Mutating an antibody Fv against a Sphingobacterium DUF4286 protein

The target is a DUF4286 domain-containing protein from Sphingobacterium: MYLYNISIIIEESQHHALFSWVQQSWIPTLPADTKLLKMVNSPHEGYTYCIQLIVNDEQQIQHFQSEHISSLQAHIAQHHSEKAFIFDSVMQYL

The starting antibody Fv, numbered sequentially along each chain, is: VH: QVQLVQSGAEVKKPGASVKVSCKAFGYKFLFHEIHWVRQAPGQGLEWVGWIFPLDATTNYAQKFQGRVTMTRDTSISTAYMELSRLRSDDTAVYYCARMNGTISALDIWGQGTMVTVSS VL: DIQMTQSPSSVSASVGDRVTIACRASESVGSWLNWYQQRPGKAPQLLIYAASTLHSGVPSRFSGSGSGTDFTLTINSLQPEDFATYYCQQSLLHTVTFGGGTKLEIK

This is the structural model for those sequences.
């Protein structure tokens, strides 16, 4: 069983616009059990949000990436270039 | 100007270690993975691994697990790759490259560092 | 790990020709497929990302297509500066796998 995590790092100047789009346009397209988290006590400037999904295998991660991550990437590249950043990680439950 | 500048060529004996540096300019170093890719003479590209400078999280190709260590110094925007227990088949040009997370591609490459392992 | 297979391993073509290079992934990578150009003695350079999007400054004679497991790079009206080796690459799940490369010789 795996946790798939996507972190979105947003500069202050972009925060309202990007996070509004994330909540109103992108999140509604995701699986119902997807969790939205805000990082507390971030060691860097800006806002960090995490989107988390628990899956049973890596193929479910690949499906999520192909269905959902590319639209997030495209939106950030078009509207928030070099002022918002994405990275993801895969963790395994022990 | 966005660029990655690598340390100079190295000549090593089998069994030694090498540490290659990669200094970033003109972009936010913390928020982009640095990947390391090598190319043996006349051969293709081989992925070694990556480091995420913000938290120093790493992911290494299975082939290099246990022999490679990737680190960074955020104060000077520099990433490092150290490869230990060198063999003659580790002779290659070693590249660092920035992964742009919004396009999922290696969009900026260093000039490469030749590492020669010979007895 | 996802394996990337390129074909052909080399191709000879004349200036003005159309050249097509194939890349196949062992598992679906969606649109997470990139193309790089490496000229002799130089570092690789990003050419195409997300299967079909041209990187900034790349001439329009280059195009990419495909999704899932089968991808192609096409060079229309081949130019002398296009003499290089071309690599496909996947970046699904934060691992990177390159194809074996296709050496393009102009003649």
């Amino acid at each position: 069983m795996y946790l798939y995590n996507i972190s979105i790092i947003i500069e202050e100047s972009q925060h309202h616009a990007l996070f509004s789009w994330v909540q109103q346009s992108w999140i509604p397209t995701l699986p119902a059990d997807t969790k939205l988290l805000k990082m507390v006590n971030s060691p860097h400037e800006g806002y960090t949000y995490c989107i988390q999904l628990i899956v049973n295998d890596e193929q479910q991660i690949q499906h999520f990436q192909s269905e959902h991550i590319s639209s997030l990437q495209a939106h950030i590249a078009q509207h928030h270039s070099e002022k918002a950043f994405i990275f993801d990680s895969v963790m395994q439950y022990l | 100007q966005v660029q990655l500048v690598q340390s100079g060529a190295e000549v090593k004996k089998p069994g030694a270690s090498v540490k290659v540096s990669c200094k970033a300019f003109g972009y936010k170093f913390l928020f982009h993975e640095i990947h390391w890719v090598r190319q043996a003479p006349g051969q293709g590209l081989e992925w070694v691994g990556w480091i995420f400078p913000l938290d120093a999280t790493t992911n290494y190709a299975q082939k290099f697990q246990g022999r490679v260590t990737m680190t960074r110094d955020t104060s000077i925007s520099t990433a490092y790759m150290e490869l230990s227990r060198l063999r003659s088949d580790d002779t290659a040009v070693y590249y660092c490259a920035r992964m742009n997370g919004t396009i999922s591609a290696l969009d900026i490459w260093g000039q490469g560092t030749m590492v020669t392992v010979s007895s | 790990d996802i394996q990337m297979t390129q074909s052909p391993s080399s191709v000879s073509a004349s200036v003005g020709d159309r050249v097509t290079i194939a890349c196949r992934a062992s598992e679906s990578v969606g649109s997470w497929l990139n193309w790089y150009q490496q000229r002799p003695g130089k570092a690789p350079q990003l050419l195409i990302y997300a299967a079909s999007t041209l990187h900034s400054g790349v001439p329009s004679r280059f195009s990419g297509s495909g999704s899932g497991t089968d991808f192609t790079l096409t060079i229309n009206s081949l130019q002398p500066e296009d003499f290089a080796t071309y690599y496909c690459q996947q970046s699904l799940l934060h691992t990177v796998t390159f194809g074996g490369g296709t050496k393009l010789e102009i003649k």

Every structure described here, and every gain or loss in binding, is a computational estimate rather than a measurement.

1. The first candidate changes light-chain Leu93 to Gly, which is expected to reduce affinity. Glycine removes a hydrophobic side chain from CDR-L3 and makes the backbone more flexible. Neither version can be placed reliably on the target, so no contact explains the result.

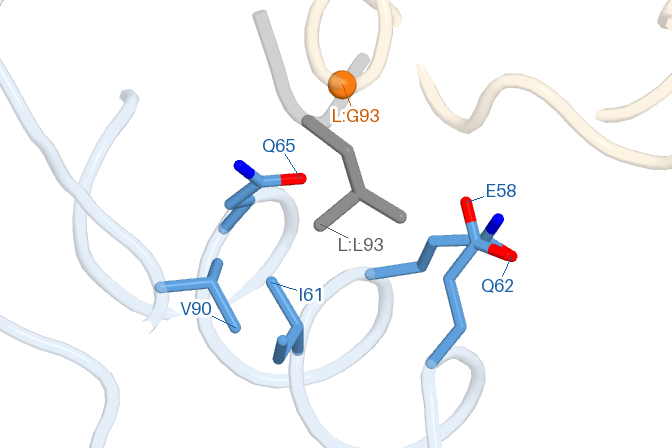
Light-chain Leu93 to Gly, with the old side chain gray, the new residue orange, and target residues including Glu58, Ile61 and Gln65 blue. The close-ups each come from a single predicted structure, whose polar contacts are dashed; a bond that most other predictions lack is treated as absent in the text.

2. With heavy-chain His32 to Phe, the modelled interface deteriorates. This CDR-H1 position keeps a ring but loses its polar nitrogens. The binding geometry is uncertain before and after, leaving the cause open.

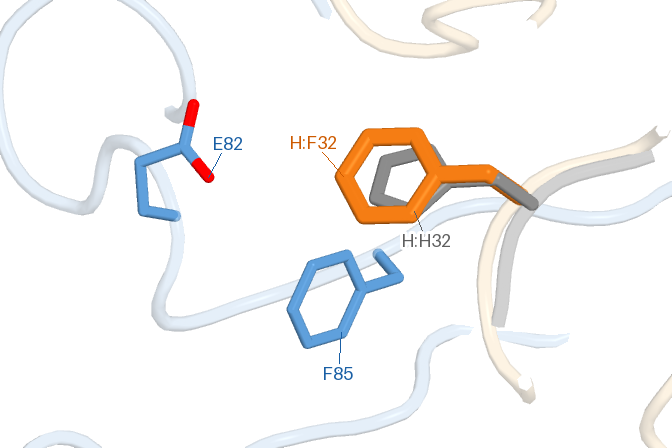
Heavy-chain His32 to Phe, with target Glu82 and Phe85.

3. Light-chain Leu92 to Tyr and His94 to Asn together lower predicted affinity. Both lie in CDR-L3, and without a dependable model of the complex their effects cannot be traced to contacts.

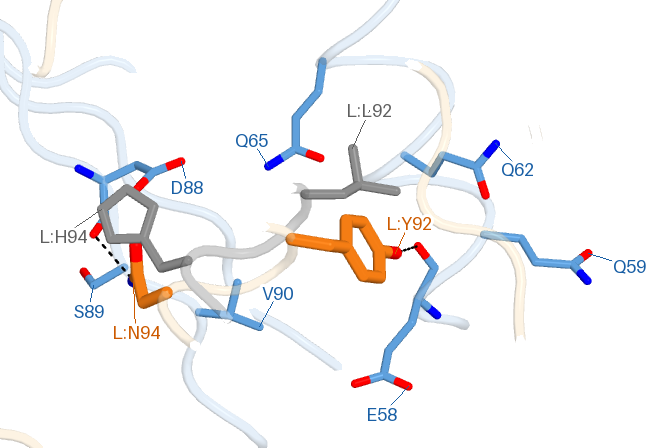
Light-chain Leu92 to Tyr and His94 to Asn, with target residues including Gln62, Gln65 and Asp88.

4. Pairing heavy-chain Lys28 to Glu with light-chain Ser28 to Asn is expected to reduce affinity. The first reverses a charge in CDR-H1, and the second exchanges polar groups in CDR-L1. The antibody's placement remains unresolved, and neither mutation can be singled out.

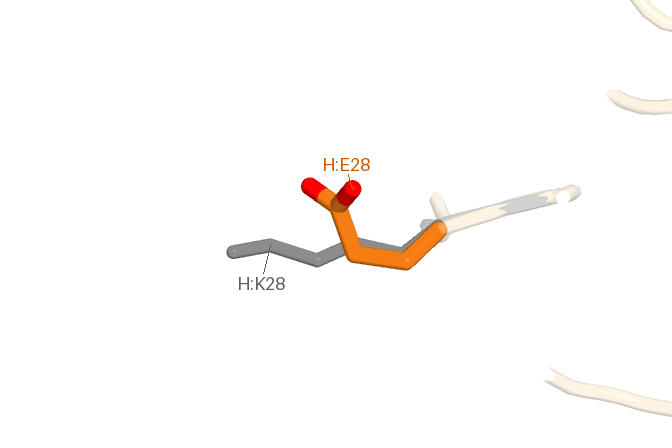
Heavy-chain Lys28 to Glu, with the old binder laid onto the new pose and no target residue near enough to draw.

5. This candidate combines heavy-chain His32 to Tyr with light-chain His94 to Ser, and the modelled interface deteriorates. One histidine becomes a larger aromatic and the other a small alcohol, with no trustworthy contacts to interpret. The starting design remains the parent sequence.

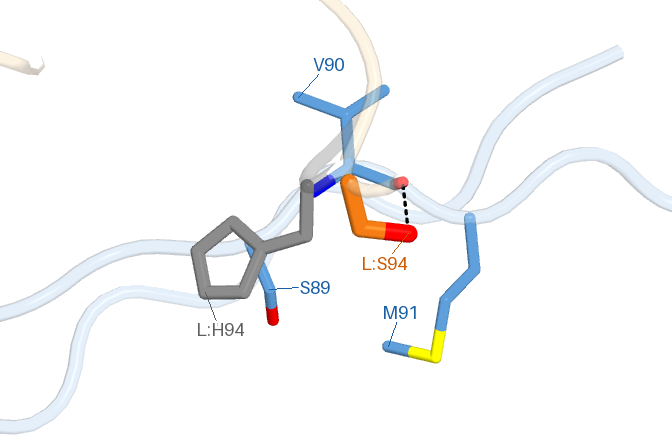
Light-chain His94 to Ser, with the old binder laid onto the new pose beside target Ser89, Val90 and Met91.

6. Heavy-chain His32 to Gln is expected to enhance affinity. The antibody now adopts a well-defined pose, in which Gln32 only grazes target Phe85. A flexible polar side chain may fit here better than the rings of His, Phe or Tyr, although so faint a contact hardly explains the gain. This candidate becomes the parent sequence.

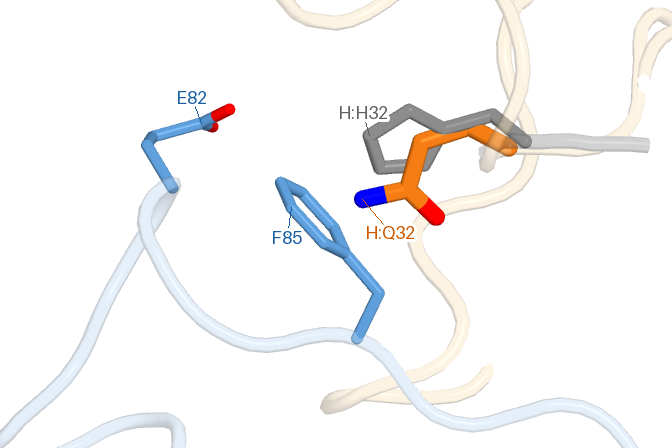
Heavy-chain His32 to Gln, with target Glu82 and Phe85.

7. Changing light-chain Leu92 to Asn and His94 to Leu lowers predicted affinity. In the parent sequence, Leu92 rests against target Gln62, while His94 lies against target Asp88 and hydrogen-bonds to it. The candidate has no reliable pose. A leucine side chain cannot make that hydrogen bond and asparagine offers less nonpolar surface, so either mutation could contribute.

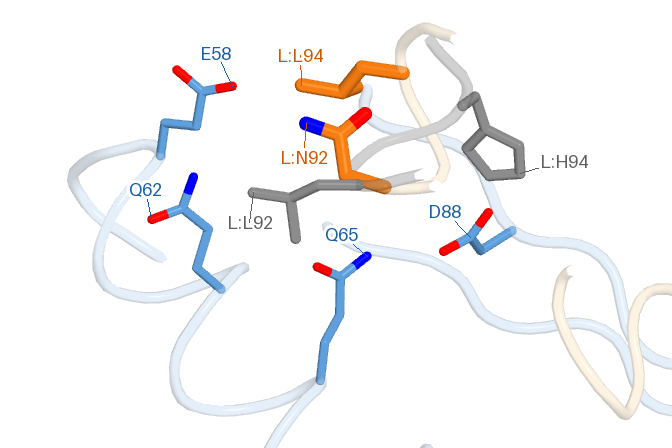
Light-chain Leu92 to Asn and His94 to Leu, laid onto the earlier pose beside target Glu58, Gln62, Gln65 and Asp88.

8. With heavy-chain Gly101 to Ser, the modelled interface improves. This CDR-H3 residue keeps its backbone hydrogen bond to target Gln73, and now also meets target Ile86 and hydrogen-bonds to its backbone. The small hydroxyl probably helps by satisfying an available backbone group on that strand. Elsewhere, heavy-chain Gln32 settles against target Phe85, and heavy-chain Thr102 trades contact with target Ile86 for Ala77. Ser101 is carried forward.

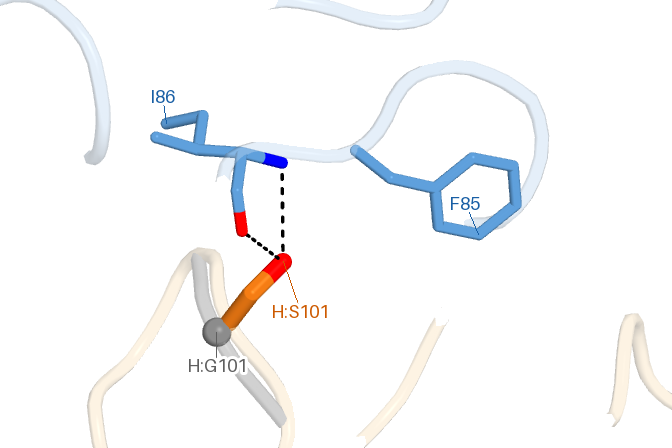
Heavy-chain Gly101 to Ser, with target Phe85 and Ile86.

9. Heavy-chain Arg98 to Leu and Thr102 to Val are together expected to reduce affinity sharply. In the parent sequence, Arg98 forms a salt bridge with target Glu82, and Thr102 sits against the target's helical Ile76 and Ala77. After the mutations, the binding geometry becomes uncertain. Losing the positive charge is a plausible cause, since valine roughly preserves threonine's shape, but neither mutation is tested alone.

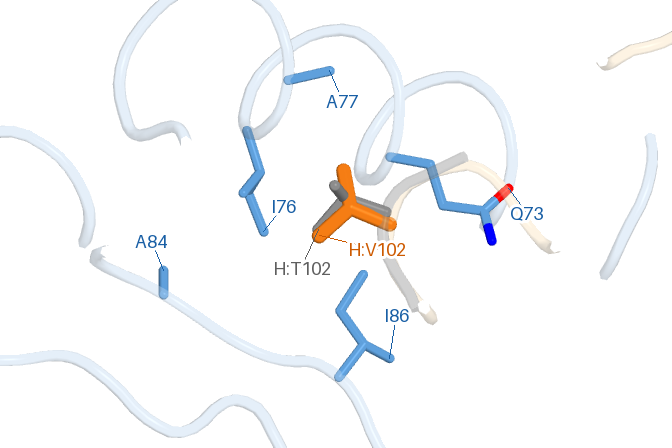
Heavy-chain Thr102 to Val, with target residues including Ile76, Ala77 and Ile86.

10. Heavy-chain Ile103 to Leu comes with light-chain Trp32 to Tyr, and the modelled interface improves. Heavy-chain residue 103 only brushes target Ala77 in either form. Light-chain Trp32 lies against target Gln65 and Gln73, whereas Tyr32 keeps the Gln65 packing and adds hydrogen bonds to Gln73 and to the backbone of target Gln65 and Ser70. A ring tipped with a hydroxyl seems well suited to this polar helical surface, though the gain belongs to the pair. Both mutations enter the parent sequence.

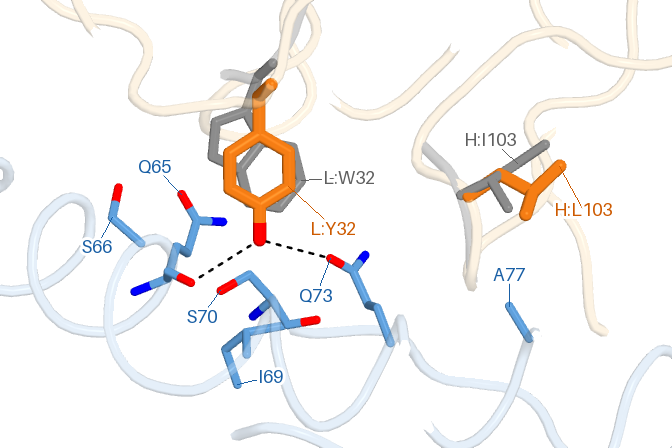
Light-chain Trp32 to Tyr and heavy-chain Ile103 to Leu, with target residues including Gln65, Ser70, Gln73 and Ala77.

11. With heavy-chain Lys28 to Leu and light-chain Tyr32 to Thr, predicted affinity falls steeply. Leu28 preserves the packing against target Phe85 but forfeits the salt bridge to target Glu11. Thr32, probably too short to reach, makes no lasting contact in place of tyrosine's hydrogen bonds and packing. Either loss could matter, and neither mutation is kept.

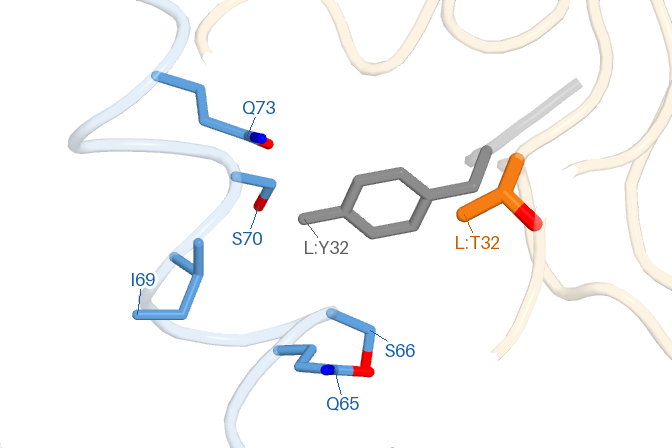
Light-chain Tyr32 to Thr, with target Gln65, Ser66, Ile69, Ser70 and Gln73.

12. This candidate carries heavy-chain Gln32 to His and light-chain His94 to Gly, and the modelled interface deteriorates markedly. The restored heavy-chain histidine still meets target Phe85 and even adds a hydrogen bond to target Glu82. Light-chain Gly94, however, gives up both the hydrogen bond and the packing with target Asp88. That loss may dominate, but the reversion could also contribute, since histidine fares worse than glutamine in the comparison at candidate 6.

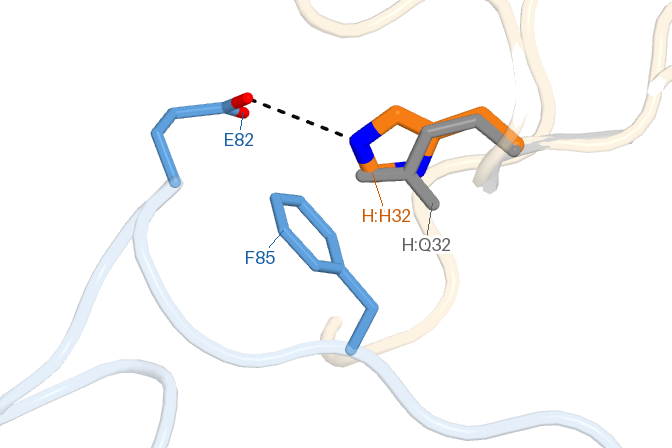
Heavy-chain Gln32 to His, with target Glu82 and Phe85.

13. Heavy-chain Leu103 to Trp and Ser104 to Arg are expected to reduce affinity greatly. Tryptophan makes fuller contact with target Ala77 than leucine does, but arginine replaces serine's hydrogen bond to target Gln73 with a glancing touch. Heavy-chain Leu54 also loses contact with target Phe87. The added bulk in CDR-H3 may shift the antibody, so that closer packing at one spot comes at a cost elsewhere.

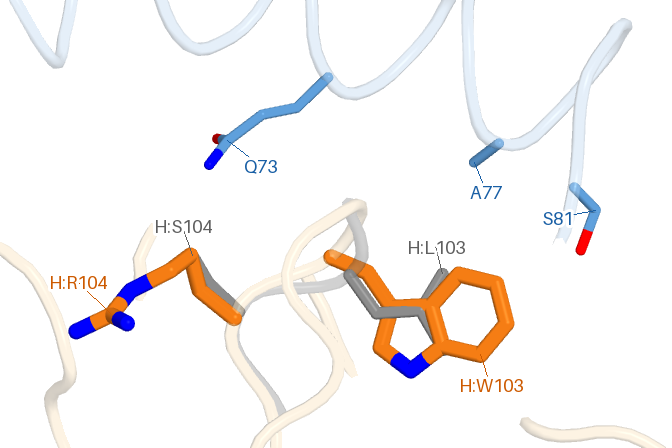
Heavy-chain Leu103 to Trp and Ser104 to Arg, with target Gln73, Ala77 and Ser81.

14. Light-chain Leu93 to Gly is now made in the current parent sequence, and the modelled interface deteriorates severely. Leu93 rests on target Glu58 and Ile61, and its backbone hydrogen-bonds to target Gln65. With glycine, the complex has no dependable pose. Glycine could in principle keep a backbone bond, so lost packing or a looser CDR-L3 is the likelier explanation, in keeping with candidate 1.

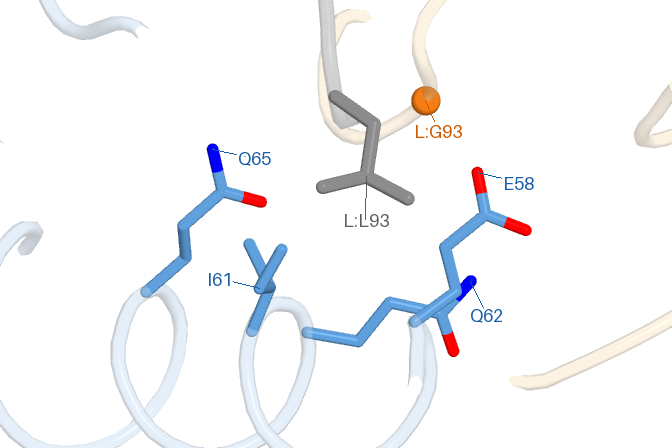
Light-chain Leu93 to Gly, laid onto the earlier pose beside target Glu58, Ile61, Gln62 and Gln65.

15. Heavy-chain Glu33 to Lys together with Thr102 to Ser is expected to enhance affinity. Residue 33 has no persistent target contact with either charge. Thr102, which in this parent sequence touches target Ile76, Ala77 and once again Ile86, gives way to a serine that keeps only Ile76 and Ala77. Light-chain Leu93 also loses contact with target Ile61. These contacts do not explain the gain, though the charge reversal might suit the acidic residues around the site. Both mutations are kept.

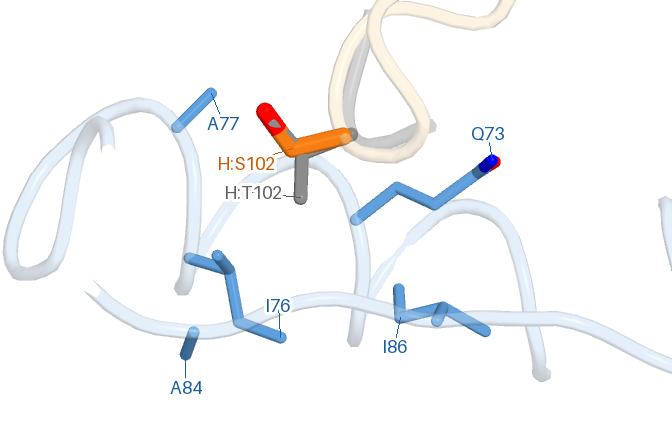
Heavy-chain Thr102 to Ser, with target residues including Ile76, Ala77 and Ile86.

Candidate 15 is the best design overall, with a confidently modelled interface and a large predicted improvement over the start. It carries heavy-chain His32 to Gln, Glu33 to Lys, Gly101 to Ser, Thr102 to Ser and Ile103 to Leu, plus light-chain Trp32 to Tyr.

Its sequence is: VH: QVQLVQSGAEVKKPGASVKVSCKAFGYKFLFQKIHWVRQAPGQGLEWVGWIFPLDATTNYAQKFQGRVTMTRDTSISTAYMELSRLRSDDTAVYYCARMNSSLSALDIWGQGTMVTVSS VL: DIQMTQSPSSVSASVGDRVTIACRASESVGSYLNWYQQRPGKAPQLLIYAASTLHSGVPSRFSGSGSGTDFTLTINSLQPEDFATYYCQQSLLHTVTFGGGTKLEIK

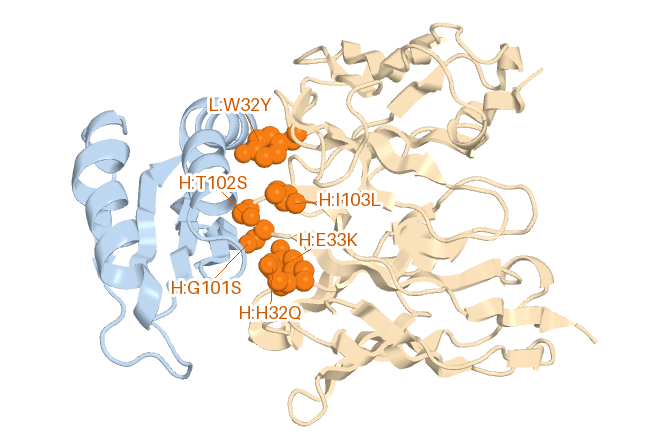
The whole final complex, with the target pale blue, the binder pale orange, and side chains that differ from the start as orange spheres.

Over the target's strands and neighbouring loops, the predictions favor hydrophobic packing flanked by positive charges. Heavy-chain Phe31 covers target Ile9, His44 and Phe85, while heavy-chain Phe52 and Leu54 meet target Phe87, although these binder positions are never varied. At heavy-chain position 32, beside target Phe85, glutamine is preferred to the rings tried. Heavy-chain Lys28 and Arg98 pair with target Glu11 and Glu82, respectively. Heavy-chain Asp107 also lies near target Glu82, a possible repulsion that remains untested.

Along the target's helical surface, the favored side chains carry hydroxyls. In the heavy chain these are small: Ser101 links target Gln73 to the backbone of Ile86, Ser102 fits against target Ile76 and Ala77, and Ser104 hydrogen-bonds to target Gln73. Light-chain Tyr32 supplies the longer reach to target Gln65, Ser70 and Gln73. In CDR-L3, the predictions favor keeping light-chain Leu92 against target Gln62 and Gln65, and light-chain His94 as a hydrogen-bond partner for target Asp88.

The clearest mutation to avoid is light-chain Leu93 to Gly, which lowers predicted affinity on its own in both backgrounds tried. On the weaker evidence of paired mutations, the predictions also disfavor removing the positive charges at heavy-chain 28 and 98, shortening light-chain Tyr32, replacing light-chain His94, and crowding heavy-chain 103 and 104 with large side chains.